The starting design is a 118-residue nanobody that sits against strands of its target, the B5 domain of the phenylalanine--tRNA ligase beta subunit from Chlorobium chlorochromatii.

Starting design: EVQLVESGGGLVQPGRSLTLSCAASGFTLSDDIMGWYRQAPGKQRELVAAIVGGTTFYADSVKGRFTISRDNAKNSIYLQMNSLRPEDTALYYCARIIERRRGFSKVWGQGTQVTVSS

Target: ADLQLLALRPERTNKLLGTALSGEQMVELLERIGFRCVEQTTEQLLFAVPSFRVDVTAEIDLIEEVARLYGYNAIES

The predicted pose of the binder on its target:
Amino acid sequence: ADLQLLALRPERTNKLLGTALSGEQMVELLERIGFRCVEQTTEQLLFAVPSFRVDVTAEIDLIEEVARLYGYNAIES
Amino acid sequence: EVQLVESGGGLVQPGRSLTLSCAASGFTLSDDIMGWYRQAPGKQRELVAAIVGGTTFYADSVKGRFTISRDNAKNSIYLQMNSLRPEDTALYYCARIIERRRGFSKVWGQGTQVTVSS
């Protein structure tokens, strides 16, 4: 199976979610569930998508994963 | 033994096009993440485009103007740069992006200069 790449924009993600997470925090959250950060720029995070995550094909799918993981962390605090 | 050699840079006028080439030796690039980065004077090196398998990525600043491609038979990648602007002036690097346990590491070429000026 081919490795897929998807970009995530931290500023856009925070605007959509109403959060103030840093890019580093977003990387930490997503790497816990198998995404691998290939590159971090000022405006974008580039992730390699695990081949078994066929359901993650667009930035909005990554944003949903961040939202889920952030909500889980908030419940556990 | 592992080498990446960029070529195709030069001085061009705004609005013109260039094609950069990166020939790989010492490894087969077909399964690797390959990228083009650029570094303008006084700025940090930034990812411009990447390719792995059939998937590509482009930085927002070049999307729609630049196209990365791969030719497995020539063990090479290319960057087609259209509608060049003065802000595209930079030293352009080919990179092999290698998955490691804790992230990714890069093997760099020597770079090829692109200067966009009247």
């Amino acid at each position: 199976a081919d490795l897929q790449l998807l970009a995530l924009r931290p500023e856009r993600t925070n605007k959509l979610l109403g959060t103030a997470l840093s890019g580093e925090q977003m990387v930490e959250l997503l790497e816990r569930i198998g995404f691998r950060c290939v590159e971090q720029t000022t405006e974008q995070l580039l992730f390699a998508v695990p081949s078994f995550r066929v359901d993650v094909t667009a930035e909005i799918d990554l944003i949903e994963e961040v939202a889920r993981l952030y909500g889980y962390n908030a419940i556990e605090s | 033994e592992v080498q990446l050699v960029e070529s195709g840079g030069g001085l061009v006028q705004p609005g013109r096009s260039l094609t950069l080439s990166c020939a790989a030796s010492g490894f087969t690039l077909s399964d690797d993440i390959m990228g083009w980065y650029r570094q303008a004077p006084g700025k940090q090196r930034e990812l411009v485009a990447a390719i792995v398998g059939g998937t590509t990525f482009y930085a927002d600043s070049v999307k729609g103007r630049f196209t990365i491609s791969r030719d497995n038979a020539k063990n090479s990648i290319y960057l087609q740069m259209n509608s060049l602007r003065p802000e595209d002036t930079a030293l352009y690097y080919c990179a092999r992006i290698i998955e490691r346990r804790r992230g990714f590491s890069k093997v760099w070429g020597q770079g090829t200069q692109v200067t966009v000026s009247s």

Residues are numbered sequentially along each chain, not by an antibody scheme. The binder's CDR1 and CDR2 loops cover target Leu3, Gln4, Leu5, Ala7, Gln44 and Leu46, while CDR3 lies along target Arg36, Cys37 and Val38. Binder Tyr37, Leu47 and Lys106 gather around target Glu39. All structures and outcomes here are computed predictions, untested by experiment.

## Round 1

Problem: What does mutating binder Ala59 to His, in CDR2, do?

Solution: It is predicted to diminish binding and is dropped. Alanine grazes target Gln44, and histidine also brushes Glu43. Elsewhere, binder Gly103 loses its backbone hydrogen bond to target Arg36, while binder Asp60 escapes the like charge of target Glu43. These mixed changes give no clear cause.

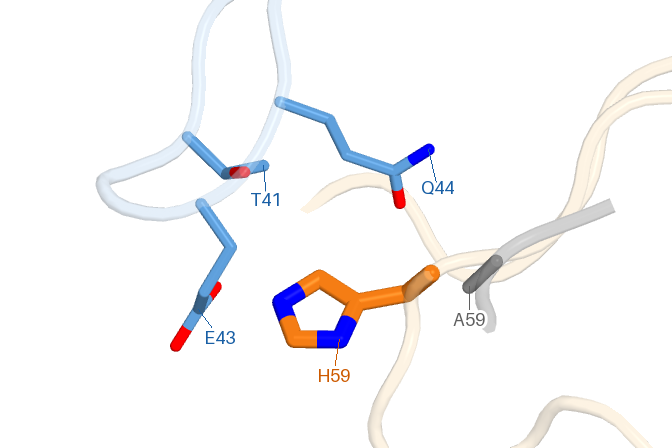
Ala59 to His near target Thr41, Glu43 and Gln44, with the old side chain gray, the new one orange and target residues blue. Each close-up shows one of several predicted models, with close polar atoms joined by dashes; some don't hold up in repeat predictions, and the text doesn't count them.

## Round 2

Problem: How does Lys106 to Arg, in CDR3, fare?

Solution: It is predicted to boost binding and is carried forward. Arginine keeps lysine's salt bridge with target Glu39 and adds a hydrogen bond to the backbone of target Val38. Its broad guanidinium group probably helps by reaching both partners.

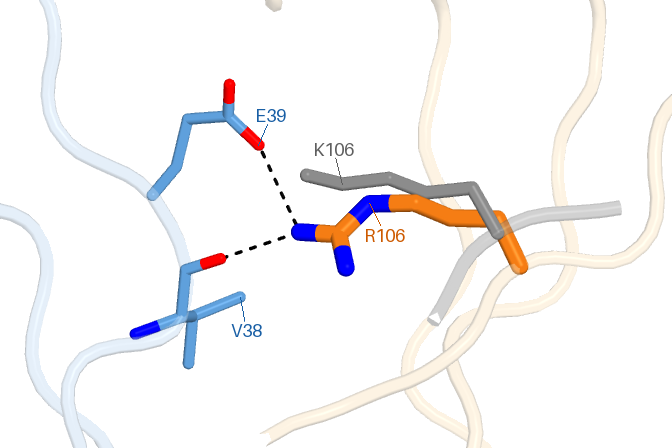
Lys106 to Arg beside target Val38 and Glu39.

## Round 3

Problem: What follows from Gly103 to Tyr, in CDR3?

Solution: The mutation is predicted to be neutral and is not kept. Tyrosine finds no lasting contact, and the backbone hydrogen bonds from binder positions 103 and 100 to target Arg36 disappear, suggesting that they are dispensable.

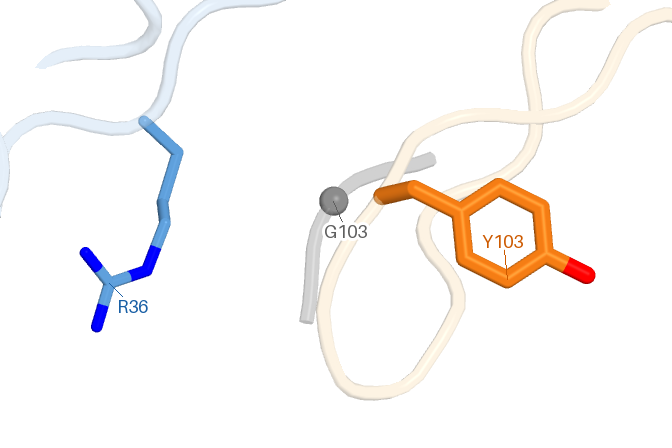
Gly103 to Tyr beside target Arg36.

## Round 4

Problem: What is the effect of Ile33 to Tyr, in CDR1?

Solution: It is predicted to be severely damaging, so isoleucine stays. Isoleucine rests against target Leu3, whereas the tyrosine variant cannot be placed reliably on the target. A long, polar-tipped ring may not fit this hydrophobic spot.

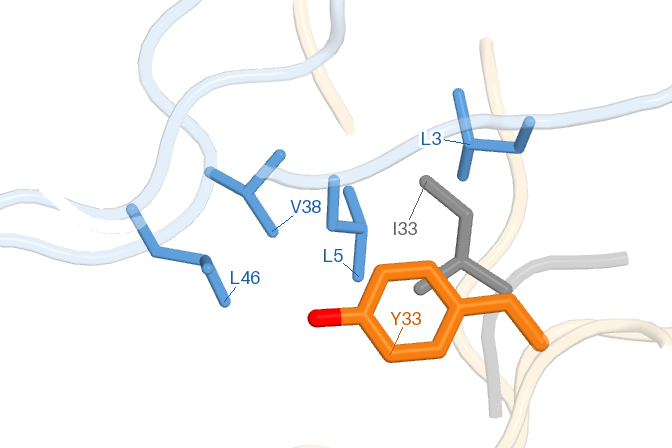
Ile33 to Tyr among target Leu3, Leu5, Val38 and Leu46.

## Round 5

Problem: How does Thr55 to Phe, in CDR2, turn out?

Solution: The variant is expected to be a weaker binder and is discarded. Threonine lies against target Gln4 and Leu5, but phenylalanine retains only Gln4. The ring may be too bulky to settle close to this strand.

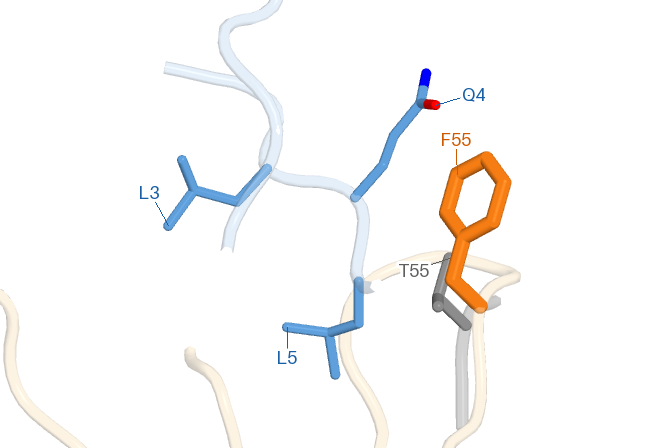
Thr55 to Phe beside target Leu3, Gln4 and Leu5.

## Round 6

Problem: What comes of Tyr58 to Lys, in CDR2?

Solution: It is predicted to be tolerated but is not adopted. Both residues only skim target Gln44, which probably explains why trading a ring for a charge matters little.

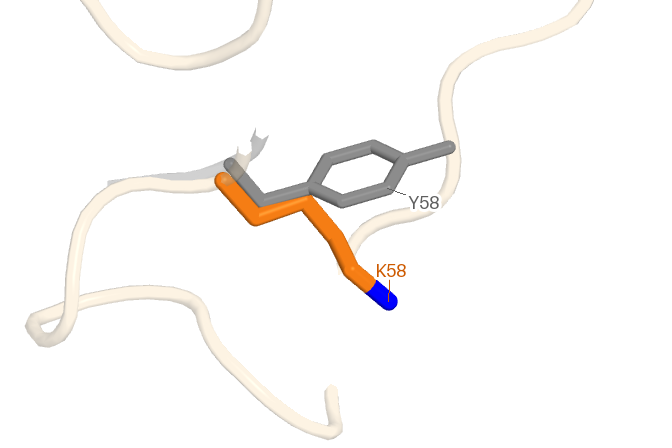
Tyr58 to Lys, with no target residue close enough to draw.

## Round 7

Problem: What does Arg106 to Trp do in CDR3?

Solution: It is predicted to be highly deleterious, and arginine remains. Arginine bonds with target Val38 and Glu39, while tryptophan leaves no dependable model of the complex. Its rigid bulk may be hard to accommodate.

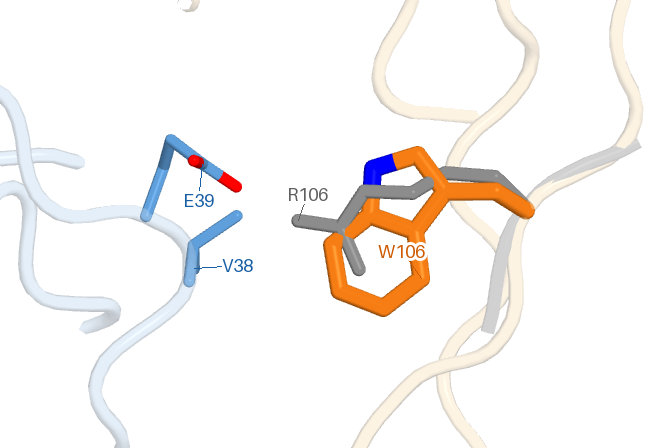
Arg106 to Trp beside target Val38 and Glu39.

## Round 8

Problem: How does Thr55 to Ser fare in CDR2?

Solution: It is predicted to be advantageous and joins the best design so far. Serine still touches target Gln4, and a hydrogen bond to the backbone of target Leu5 replaces packing against that residue. Binder Asp60 also no longer lies near target Glu43. Shedding a methyl group may ease the fit against the strand.

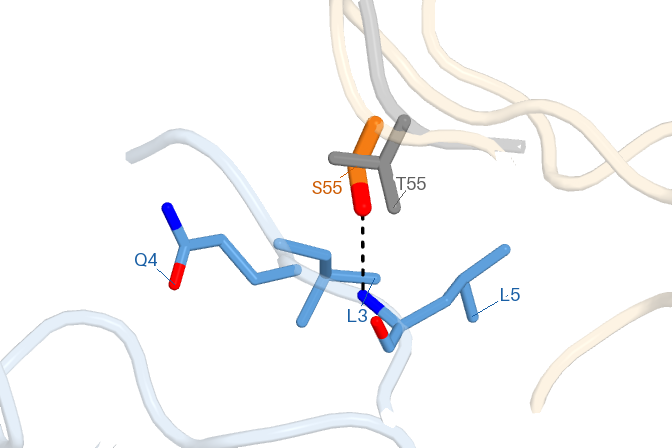
Thr55 to Ser beside target Leu3, Gln4 and Leu5.

## Round 9

Problem: What happens with Arg101 to Leu, in CDR3?

Solution: It is predicted to be neutral, and arginine is retained. Either residue makes only glancing contact with target Arg36, so this side chain seems to contribute little.

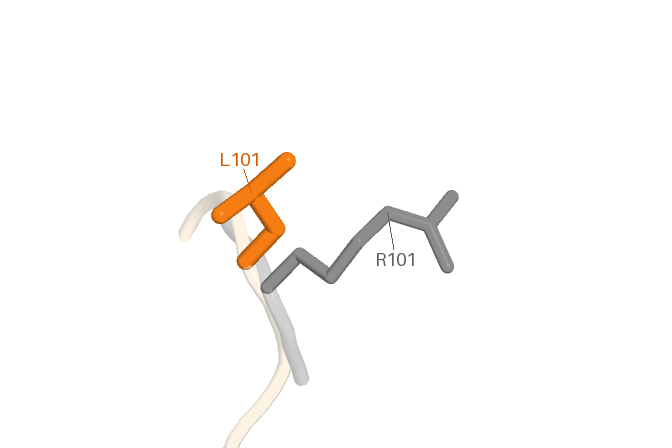
Arg101 to Leu, with no target residue near enough to show.

## Round 10

Problem: What is the effect of Ile97 to Phe, in CDR3?

Solution: It is predicted to be beneficial and is kept. Phenylalanine presses against target Val38 as isoleucine does, and binder Ile33 now reaches that valine too. The larger ring plausibly completes a hydrophobic cluster around it.

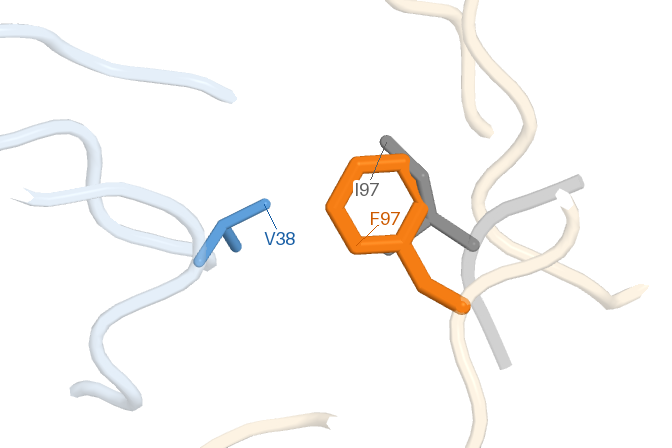
Ile97 to Phe beside target Val38.

## Round 11

Problem: With binder Phe97 in place, how does Arg101 to Leu fare?

Solution: It is again predicted to be neutral and is set aside. Arg101 now makes a backbone hydrogen bond to target Arg36, which leucine merely brushes. That bond apparently adds little.

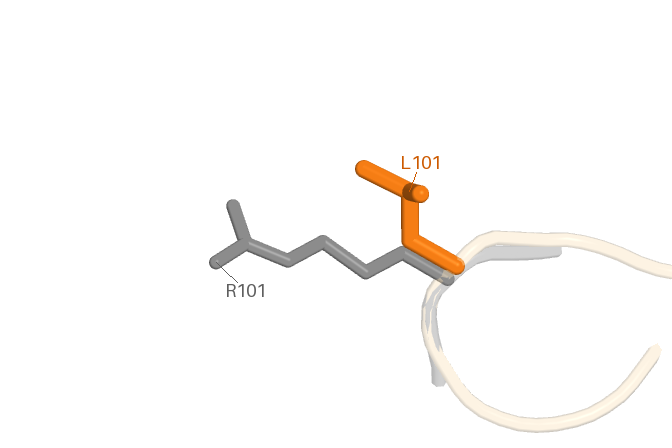
Arg101 to Leu, with no target residue within drawing range.

## Round 12

Problem: What follows from Gly54 to Asp, in CDR2?

Solution: It is predicted to be tolerated, though glycine stays. Neither residue holds a contact with the target, so the new charge likely has nothing there to attract or repel.

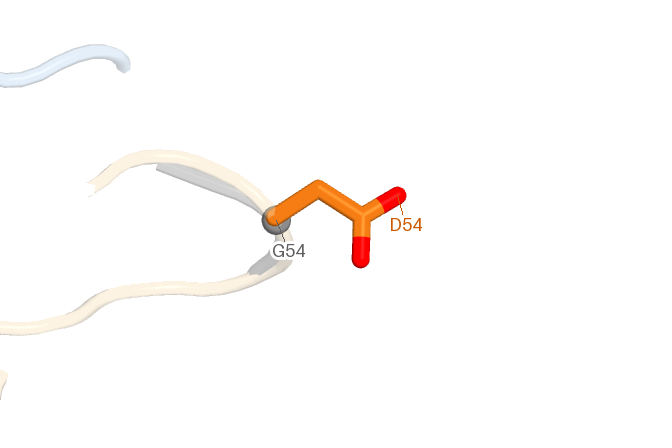
Gly54 to Asp, with no target residue close enough to appear.

## Round 13

Problem: How does Arg106 to Ser turn out?

Solution: It is predicted to diminish binding and is dropped. The salt bridge to target Glu39 and the hydrogen bond to target Val38 both vanish. Serine seems too short to replace them, and nothing is gained elsewhere.

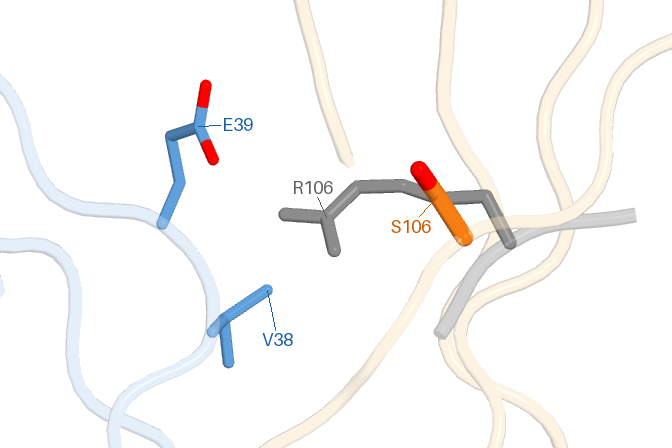
Arg106 to Ser beside target Val38 and Glu39.

## Round 14

Problem: What does Phe57 to Gly do in CDR2?

Solution: The variant is expected to be a far weaker binder and is discarded. The ring spans target Leu5, Ala7, Gln44 and Leu46, and without it no trustworthy binding arrangement emerges. Glycine presumably leaves this largely hydrophobic patch uncovered.

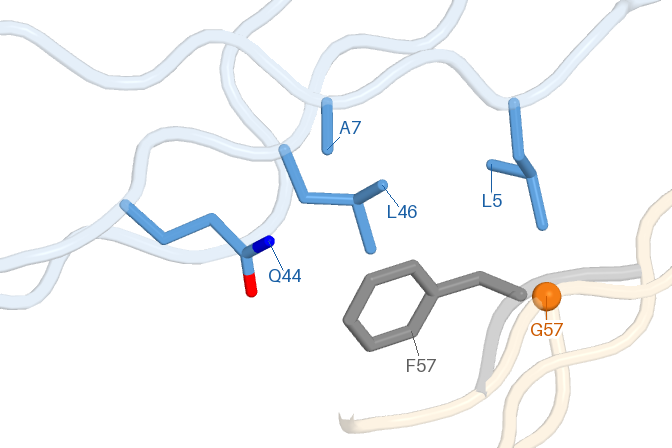
Phe57 to Gly, laid onto the earlier design's pose, with target Leu5, Ala7, Gln44 and Leu46.

## Round 15

Problem: What comes of Ser55 to Thr, restoring the starting residue?

Solution: It is predicted to be deleterious, so serine remains. Threonine keeps both the contact with target Gln4 and the hydrogen bond to target Leu5, so that bond alone cannot explain serine's advantage. Binder Val52 gains contact with target Gln4, but binder Ile33 parts from target Val38, and binder Phe57 from target Leu5. The methyl group may nudge the surrounding packing out of place.

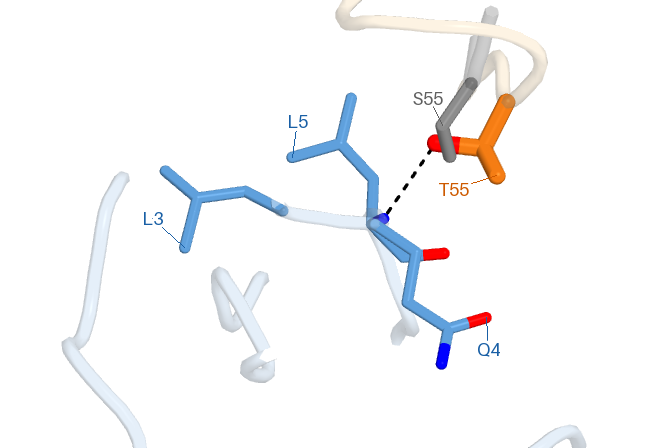
Ser55 to Thr beside target Leu3, Gln4 and Leu5.

## Round 16

Problem: What happens with Arg106 to Pro?

Solution: It is predicted to be neutral and is not adopted. Proline gives up the bonds to target Val38 and Glu39. However, binder Gly103 gains a backbone hydrogen bond to target Glu31, and binder Phe104 trades packing against target Cys37 for a hydrogen bond between their backbones. This adjustment of CDR3 may offset the loss.

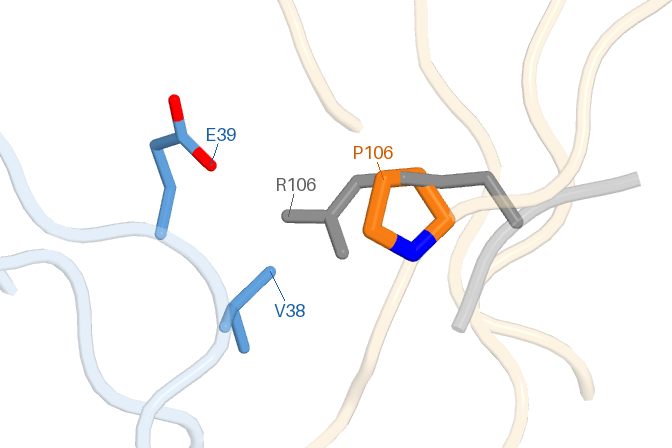
Arg106 to Pro beside target Val38 and Glu39.

## Round 17

Problem: How does Arg106 to Ile fare?

Solution: It is predicted to be damaging, and arginine stays. The nonpolar side chain loses both bonds to target Val38 and Glu39 and finds no stable contact. The backbone bonds seen with proline do not appear, which may explain the difference.

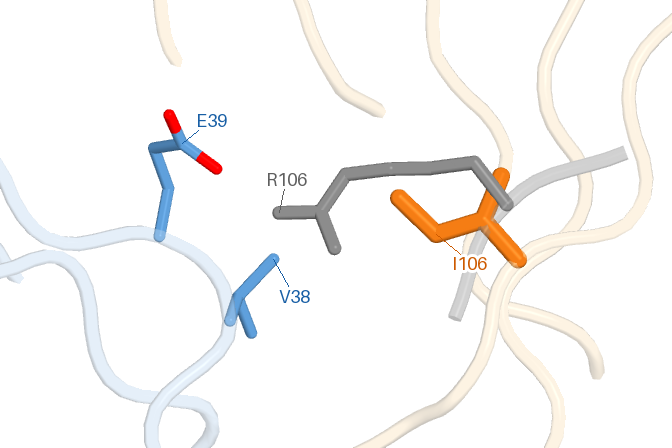
Arg106 to Ile beside target Val38 and Glu39.

## Round 18

Problem: What is the effect of Phe57 to Tyr?

Solution: It is predicted to be tolerated but is not kept. Tyrosine still covers target Leu5, Ala7 and Leu46, and its contact with target Gln44 becomes a hydrogen bond. The shared aromatic ring appears to be what counts.

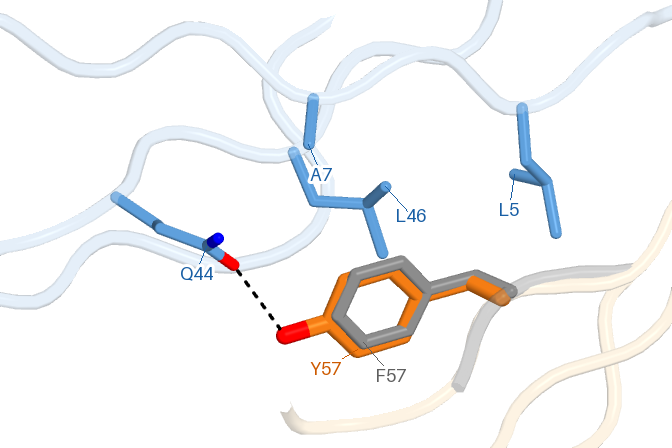
Phe57 to Tyr among target Leu5, Ala7, Gln44 and Leu46.

## What the target wants

The best design overall carries Lys106 to Arg, Thr55 to Ser and Ile97 to Phe, and is expected to be a far stronger binder than the starting design.

Final design: EVQLVESGGGLVQPGRSLTLSCAASGFTLSDDIMGWYRQAPGKQRELVAAIVGGSTFYADSVKGRFTISRDNAKNSIYLQMNSLRPEDTALYYCARFIERRRGFSRVWGQGTQVTVSS

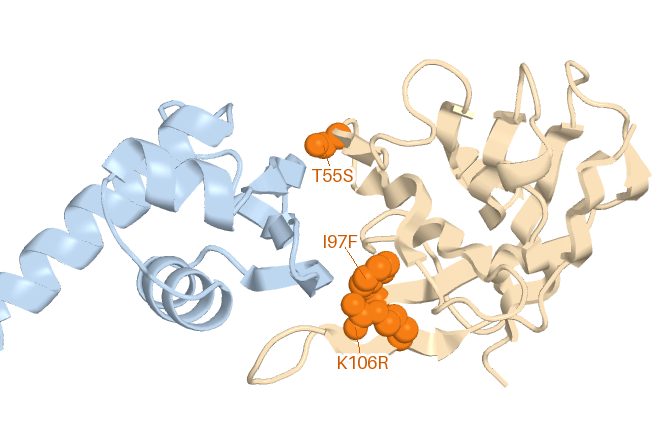
The whole final complex, with the target pale blue, the binder pale orange and the side chains that differ from the start as orange spheres.

The predictions favor well-fitted hydrophobic cover for the target's strands. That means Phe or Tyr at binder position 57 over target Leu5, Ala7 and Leu46, Phe at 97 against target Val38, and Ile at 33 touching target Leu3 and Val38.

Among polar contacts, they favor a small serine at binder position 55, beside the backbone of target Leu5, and arginine at 106, reaching both target Glu39 and the Val38 backbone. Of the alternatives tried at 106, only proline matches arginine, possibly through new backbone bonds elsewhere in CDR3.

The mutations tried at binder positions 54, 58, 101 and 103 make little predicted difference. The predictions argue against Phe or Thr at 55, His at 59 and Ser or Ile at 106, and most strongly against Tyr at 33, Gly at 57 and Trp at 106.